# Side-chain changes in a minibinder against a DUF5615 family PIN-like protein

The target is a DUF5615 family PIN-like protein from Bacteroidota.

Target sequence: MKLLFDQNISFRVISKLDTIFHGSGQVKDLGLQNYSDINIWKYAKENNFSIVTFDSDFFDLANLYGHPPKIIWLRTGNRTTQELAELLISKSEVIIDFISNPTNNELACIEIDI

Starting binder sequence: MLSFEEFIEKAVREGKHITDNILVASDDPEKIREYVKLSKEDPEIRARLEAMYEEYVERERARQ

In silico complex, binder last:
Amino acid sequence: MKLLFDQNISFRVISKLDTIFHGSGQVKDLGLQNYSDINIWKYAKENNFSIVTFDSDFFDLANLYGHPPKIIWLRTGNRTTQELAELLISKSEVIIDFISNPTNNELACIEIDI
Amino acid sequence: MLSFEEFIEKAVREGKHITDNILVASDDPEKIREYVKLSKEDPEIRARLEAMYEEYVERERARQ
């Protein structure tokens, strides 16, 4: 499964997650930095990404249009790149279960509130 | 067998707790206390978690 990281999340986070979330990308690295939130959302849908973001705007899009894509909403406060990578690794089983478990098919969003 | 409060704490840690039709995950003790309080005080959230807890209890009894 692939994660699409919002441009406010460092590209360096992705390299630390390579073995768990292979094929993940970041908005800026994919040339999407000038896309509106709805167009990033559509890109994620079309390319089989789940979105990782600090921002409630993608939660609002999921409420309006459903899923896919699934939304991982980080409410973690300020974190260094290393701290964020470690958090995502520590929560990787929770995130994978949210995305892949059929019992979650009615839910578009998980909030990581740490 | 877990108590209802222990069940809620586990659900929060495992990303199975539900607020506002989204799942919530946390391992911060202060946040867990806040979600336990919310789950007991908010009628909609409490009803959802009570239904989940009843299923858990039924599964535990079936293992007898």

All structures and binding effects described here are computed predictions, and experiments might show something different.

Step 1. The E14Y variant is predicted to bind the target less well than the starting design. Binder Glu14, in the first helix, only grazes target Val94. With tyrosine in its place, the binder cannot be positioned reliably on the target. So marginal an original contact does not explain the loss, and the change is dropped.

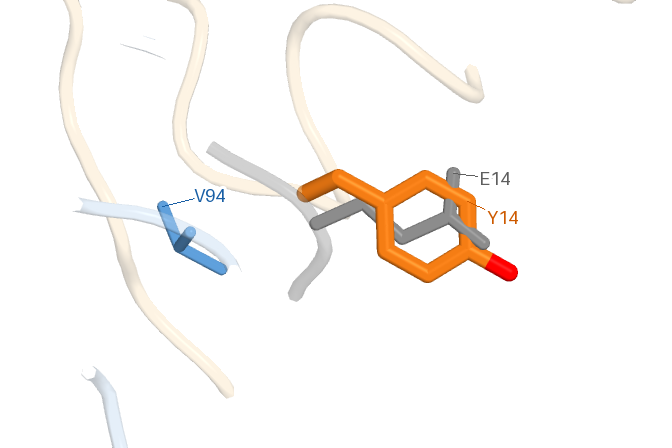
Close-up of E14Y near target Val94, with the old side chain in gray, the new one in orange and the target in blue. Throughout, dashed lines are the polar contacts of just the one model drawn; the text follows the consensus of the predictions, so the two can differ.

Step 2. For Y35F, the prediction is impaired binding. Binder Tyr35, in the second helix, lies against target Asp113 and forms a hydrogen bond with it. Phenylalanine keeps the ring but lacks the hydroxyl, and the modelled complex becomes uncertain, which suggests that the hydrogen bond matters. Tyr35 stays.

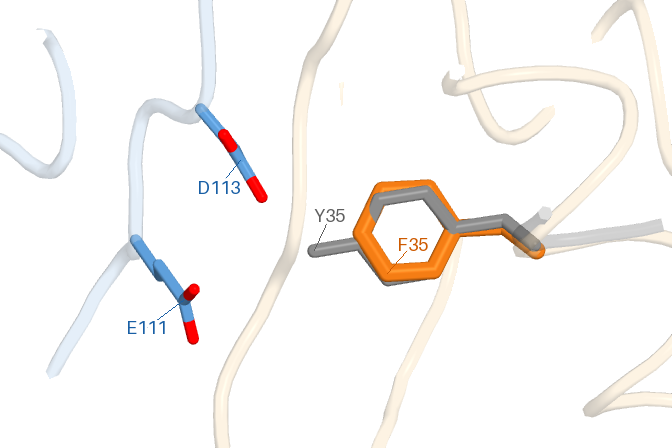
The Y35F change with target Glu111 and Asp113.

Step 3. The L23I variant's predicted affinity sinks below that of the running best. Binder Leu23, in the second strand, pairs through backbone hydrogen bonds with target Cys109 and Glu111, while its side chain rests among target Phe98, Leu107 and Ile110. The variant has no well-defined binding geometry. Isoleucine is similarly hydrophobic but branches closer to the backbone, a shape that may fit this patch poorly. The change is discarded.

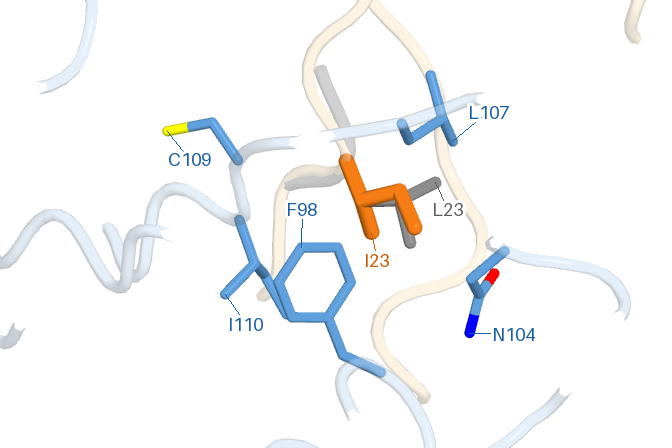
The L23I change with target Phe98, Asn104, Leu107, Cys109 and Ile110.

Step 4. Under I22Q, computed binding to the target is impaired. Binder Ile22, also in the second strand, touches target Phe59, Trp73, Cys109 and Glu111. No dependable arrangement emerges with glutamine, whose long, flexible side chain may give up nonpolar contact without placing its amide usefully. The starting design remains the running best.

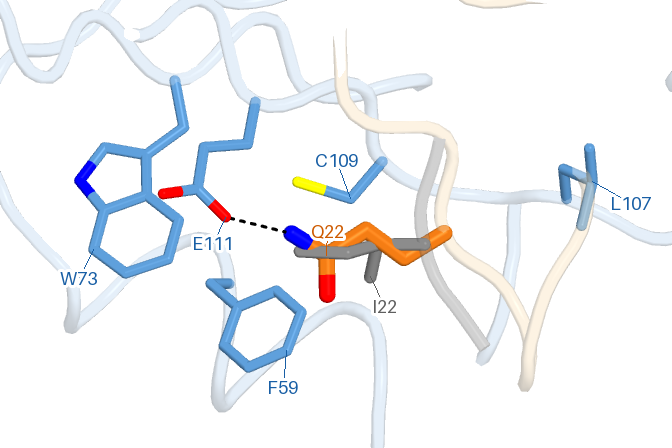
The I22Q change with target Phe59, Trp73, Cys109 and Glu111.

Step 5. S26R is predicted to reduce binding greatly. Binder Ser26, at the end of the second strand, makes a hydrogen bond to the backbone of target Asp113. Arginine is probably too long to reproduce this close interaction, and the variant's placement is unresolved. Serine is kept.

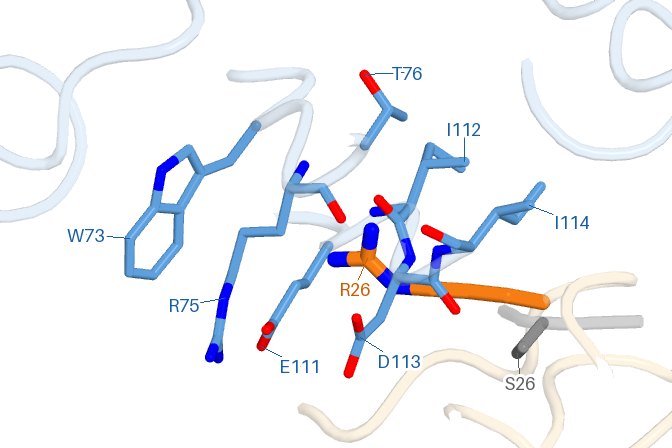
The S26R variant laid onto the earlier design's pose, with target residues including Arg75, Glu111 and Asp113.

Step 6. The I22S variant is predicted to bind better. Binder Ser22 gives up the contacts that isoleucine makes with target Phe59 and Trp73, but stays against target Cys109 and Glu111 and adds a hydrogen bond to the latter. Binder Val24 also comes into contact with target Glu111. A short hydroxyl side chain appears to suit this acidic neighbour in a way that the longer glutamine does not, and may let the paired strands settle together. This variant becomes the running best.

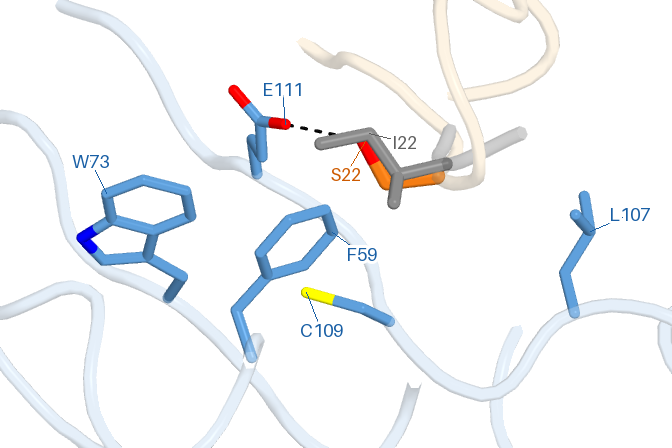
The I22S change with target Phe59, Trp73, Cys109 and Glu111.

Step 7. For S22L with V24R, the prediction is severely impaired binding. Both binder positions address target Glu111, Ser22 through its hydrogen bond and Val24 through packing. Leucine removes the hydroxyl, and arginine adds bulk along with a charge that might in principle complement the glutamate. The model finds no reliable complex, and the effects of the two changes cannot be separated. Neither is retained.

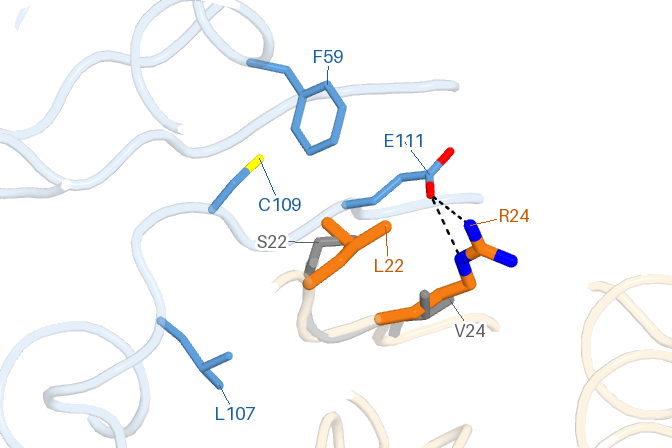
The S22L and V24R changes with target Phe59, Leu107, Cys109 and Glu111.

Step 8. With G15W and D27H together, predicted affinity falls far below that of the running best. Both lie in binder loops: Gly15 brushes target Val94 and Ile110, and Asp27 forms a salt bridge with target Lys91. The variant's position on the target is uncertain. Crowding by tryptophan, loss of the negative charge or both could be responsible, and the pair is dropped.

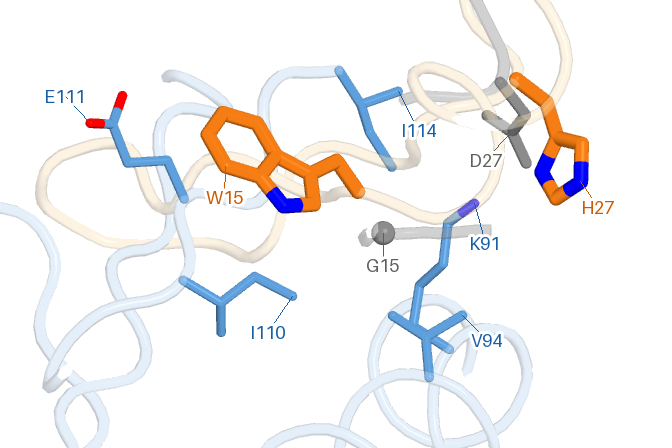
The G15W and D27H variant laid onto the earlier design's pose, with target residues including Lys91, Val94 and Ile110.

Step 9. Under S26R, now made in the design carrying Ser22, computed binding is again severely impaired. Binder Ser26 still bonds to the backbone of target Asp113 in the running best, and arginine once more leaves the complex poorly defined. The gain at position 22 evidently does not make this end of the strand more tolerant, so Ser26 stays.

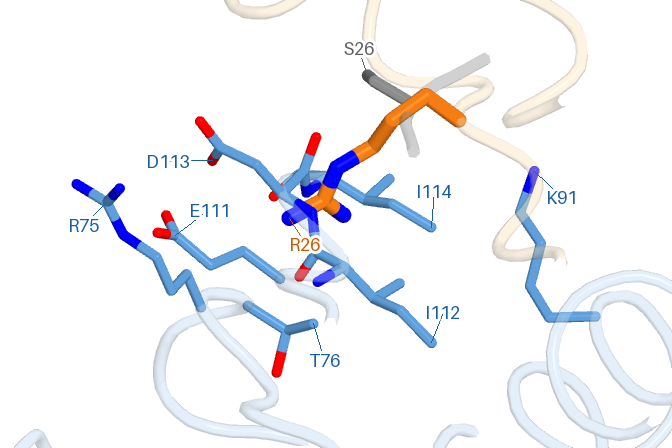
The S26R variant laid onto the earlier design's pose, with target residues including Arg75, Lys91 and Asp113.

Step 10. V24E is predicted to reduce binding sharply. Binder Val24 sits against target Glu111, so glutamate here would bring two negative charges together. Repulsion is a plausible cause, as is the loss of a residue that favors strand structure, although the variant is placed too uncertainly to show its contacts. Valine is retained.

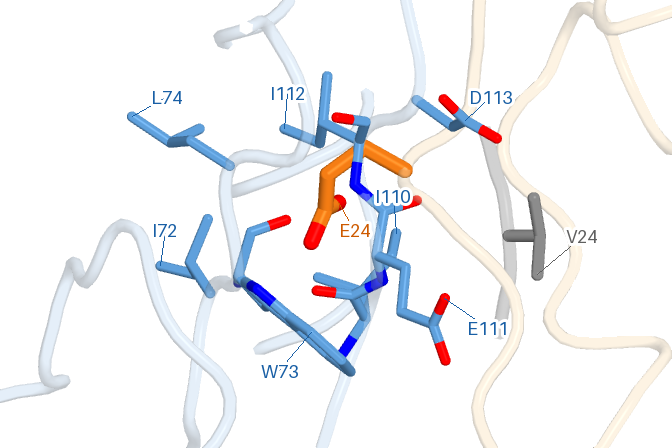
The V24E variant laid onto the earlier design's pose, with target residues including Trp73, Glu111 and Asp113.

Step 11. The G15Y variant is predicted to bind much worse. Binder Gly15 lies just within reach of target Val94 and Ile110, and with tyrosine no trustworthy binding arrangement remains. The loop may lack room for a ring, or may need a backbone conformation that glycine adopts most easily. Either reading also fits the tryptophan variant of step 8. The change is discarded.

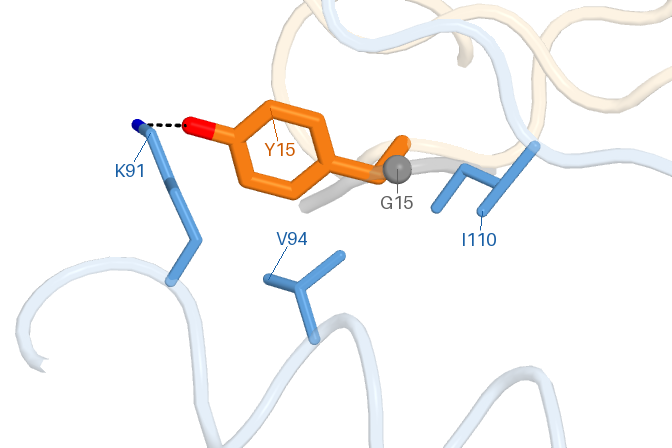
The G15Y change with target Lys91, Val94 and Ile110.

Step 12. For D20P with L23F, the prediction is improved binding. Binder Asp20, in a loop, has no persistent contact with the target, whereas Pro20 lightly touches target Leu107. Binder Phe23 keeps the backbone pairing and leucine's contacts with target Phe98, Leu107 and Ile110, and extends to target Asn104 and Glu106. The ring may fill this patch more fully than leucine or isoleucine, and proline may stiffen the loop, but neither change is tested alone. Both enter the running best.

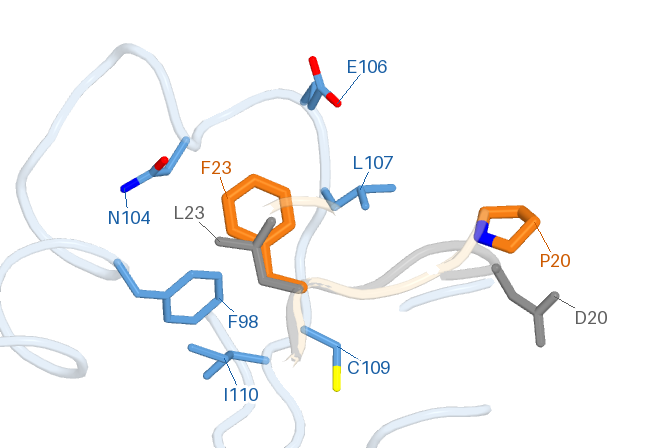
The D20P and L23F changes with target Phe98, Asn104, Glu106, Leu107 and Ile110.

Step 13. The K31E variant's predicted affinity drops far below that of the running best. Binder Lys31, in the second helix, lies alongside target Asp113 and forms a salt bridge with it. Reversing the charge presumably turns attraction into repulsion, and the binder no longer has a clear position on the target. Lysine is kept.

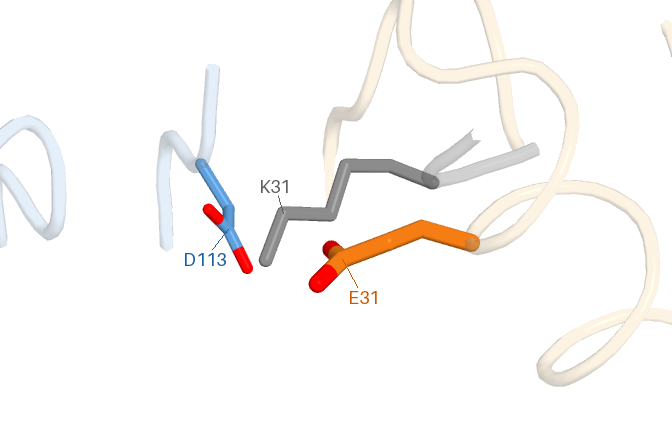
The K31E change with target Asp113.

Step 14. Under E14L with R48E, computed binding is impaired. Binder Leu14 only skims target Val94, just as glutamate does. Binder Arg48, in the third helix, forms a salt bridge with target Glu106, whereas Glu48 makes no lasting contact. The lost bridge is a likely contributor, but it is not isolated, and step 1 indicates that position 14 can matter too. Neither change is carried forward.

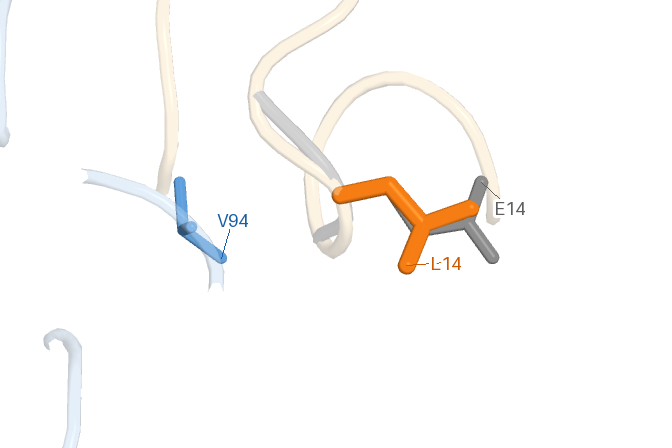
The E14L change with target Val94.

Step 15. S26N is predicted to reduce binding substantially. Asparagine can form hydrogen bonds and is much smaller than arginine, yet it too leaves the complex ill-defined. The bond from binder Ser26 to the backbone of target Asp113 therefore seems to depend on serine's size and geometry, with polarity alone being insufficient. The running best is unchanged.

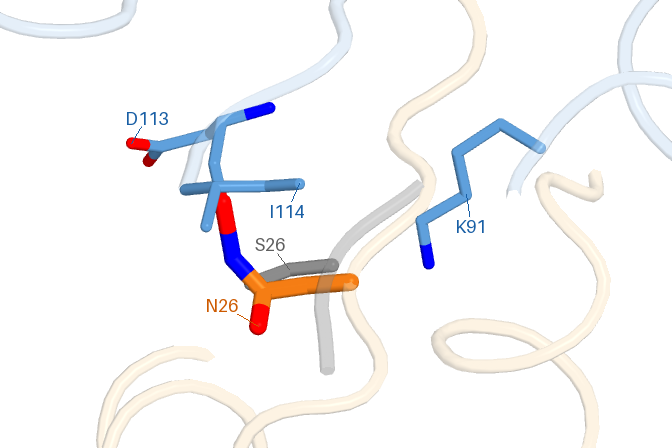
The S26N change with target Lys91, Asp113 and Ile114.

Step 16. The A25V variant is predicted to bind better. Binder Ala25, in the second strand, contributes backbone hydrogen bonds to target Glu111 and Asp113. Valine preserves them and adds contacts with target Lys91, Val94, Ile110 and Ile112. Its branched side chain suits a strand and probably fills a largely hydrophobic space between the target's helix and strand that alanine leaves open. The change joins the running best.

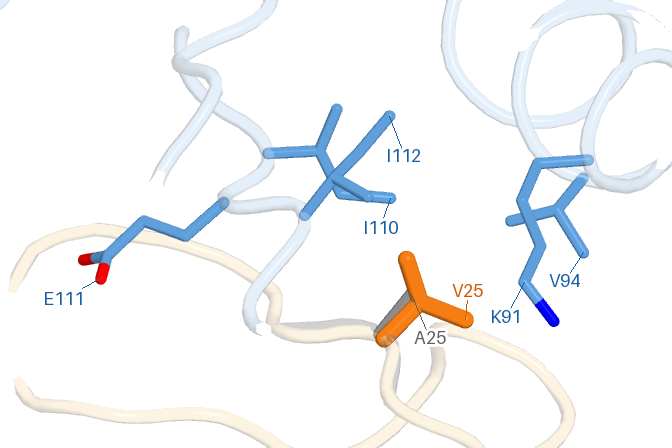
The A25V change with target Lys91, Val94, Ile110, Glu111 and Ile112.

Step 17. For H17F, the prediction is greatly improved binding. Position 17 lies in the binder's first strand, and neither histidine nor phenylalanine makes sustained contact with the target. The neighbouring binder Ile18, however, now rests against target Leu107. Phenylalanine may stabilize or reposition this strand within the binder, although the contacts alone do not explain so large a gain. The change is kept.

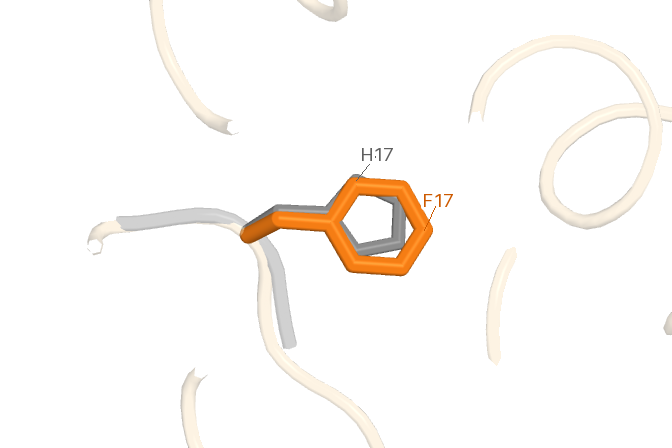
The H17F change, with no target residue close enough to be drawn.

The best design overall comes from step 17 and carries H17F, D20P, I22S, L23F and A25V. It is predicted to bind far better than the starting design, and its interface is modelled with confidence.

Final binder sequence: MLSFEEFIEKAVREGKFITPNSFVVSDDPEKIREYVKLSKEDPEIRARLEAMYEEYVERERARQ

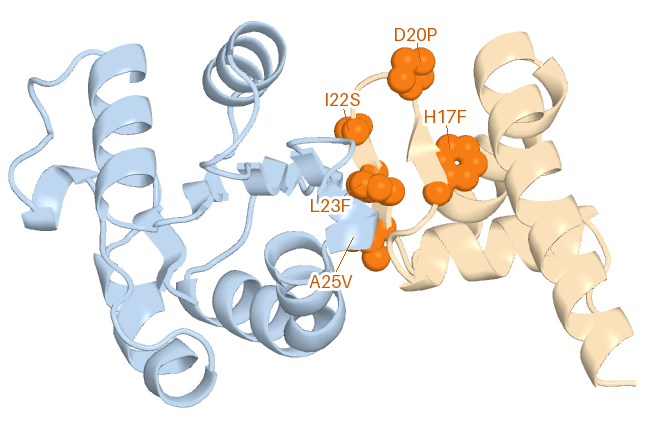
The whole final complex, with the target in pale blue, the binder in pale orange and the side chains that differ from the start as orange spheres.

The predictions favor a binder strand that pairs with the target strand from Cys109 to Asp113, through backbone hydrogen bonds at binder positions 23 and 25. The favored side chains at those two positions are hydrophobic. In the final complex, binder Phe23, introduced together with Pro20, meets target Phe98, Asn104, Leu107 and Ile110, while binder Val25 meets target Val94, Ile110 and Ile112. The alternating positions do best with compact, uncharged residues: binder Ser22 bonds to target Glu111, binder Val24 rests against the same residue, and binder Ser26 bonds to the backbone of target Asp113.

Around this strand, the predictions favor complementary polar groups. Binder Lys31 and Tyr35 both engage target Asp113, and single changes support keeping the positive charge and the hydroxyl. Binder Lys16, Asp27 and Arg48 form salt bridges with target Asp97, Lys91 and Glu106, respectively, although their separate contributions are untested. Phenylalanine is also favored over histidine at binder position 17, apparently through an indirect effect.

The changes to avoid in the binder, on the computed evidence, are a bulky ring in place of Gly15, larger side chains at position 26, negative charge at positions 24 and 31, and removal of the hydroxyl at position 35. Tyrosine at position 14, glutamine at 22 and isoleucine at 23 are also disfavored. Along the paired strand, the predictions favor side chains that match the target in length and shape as well as in polarity.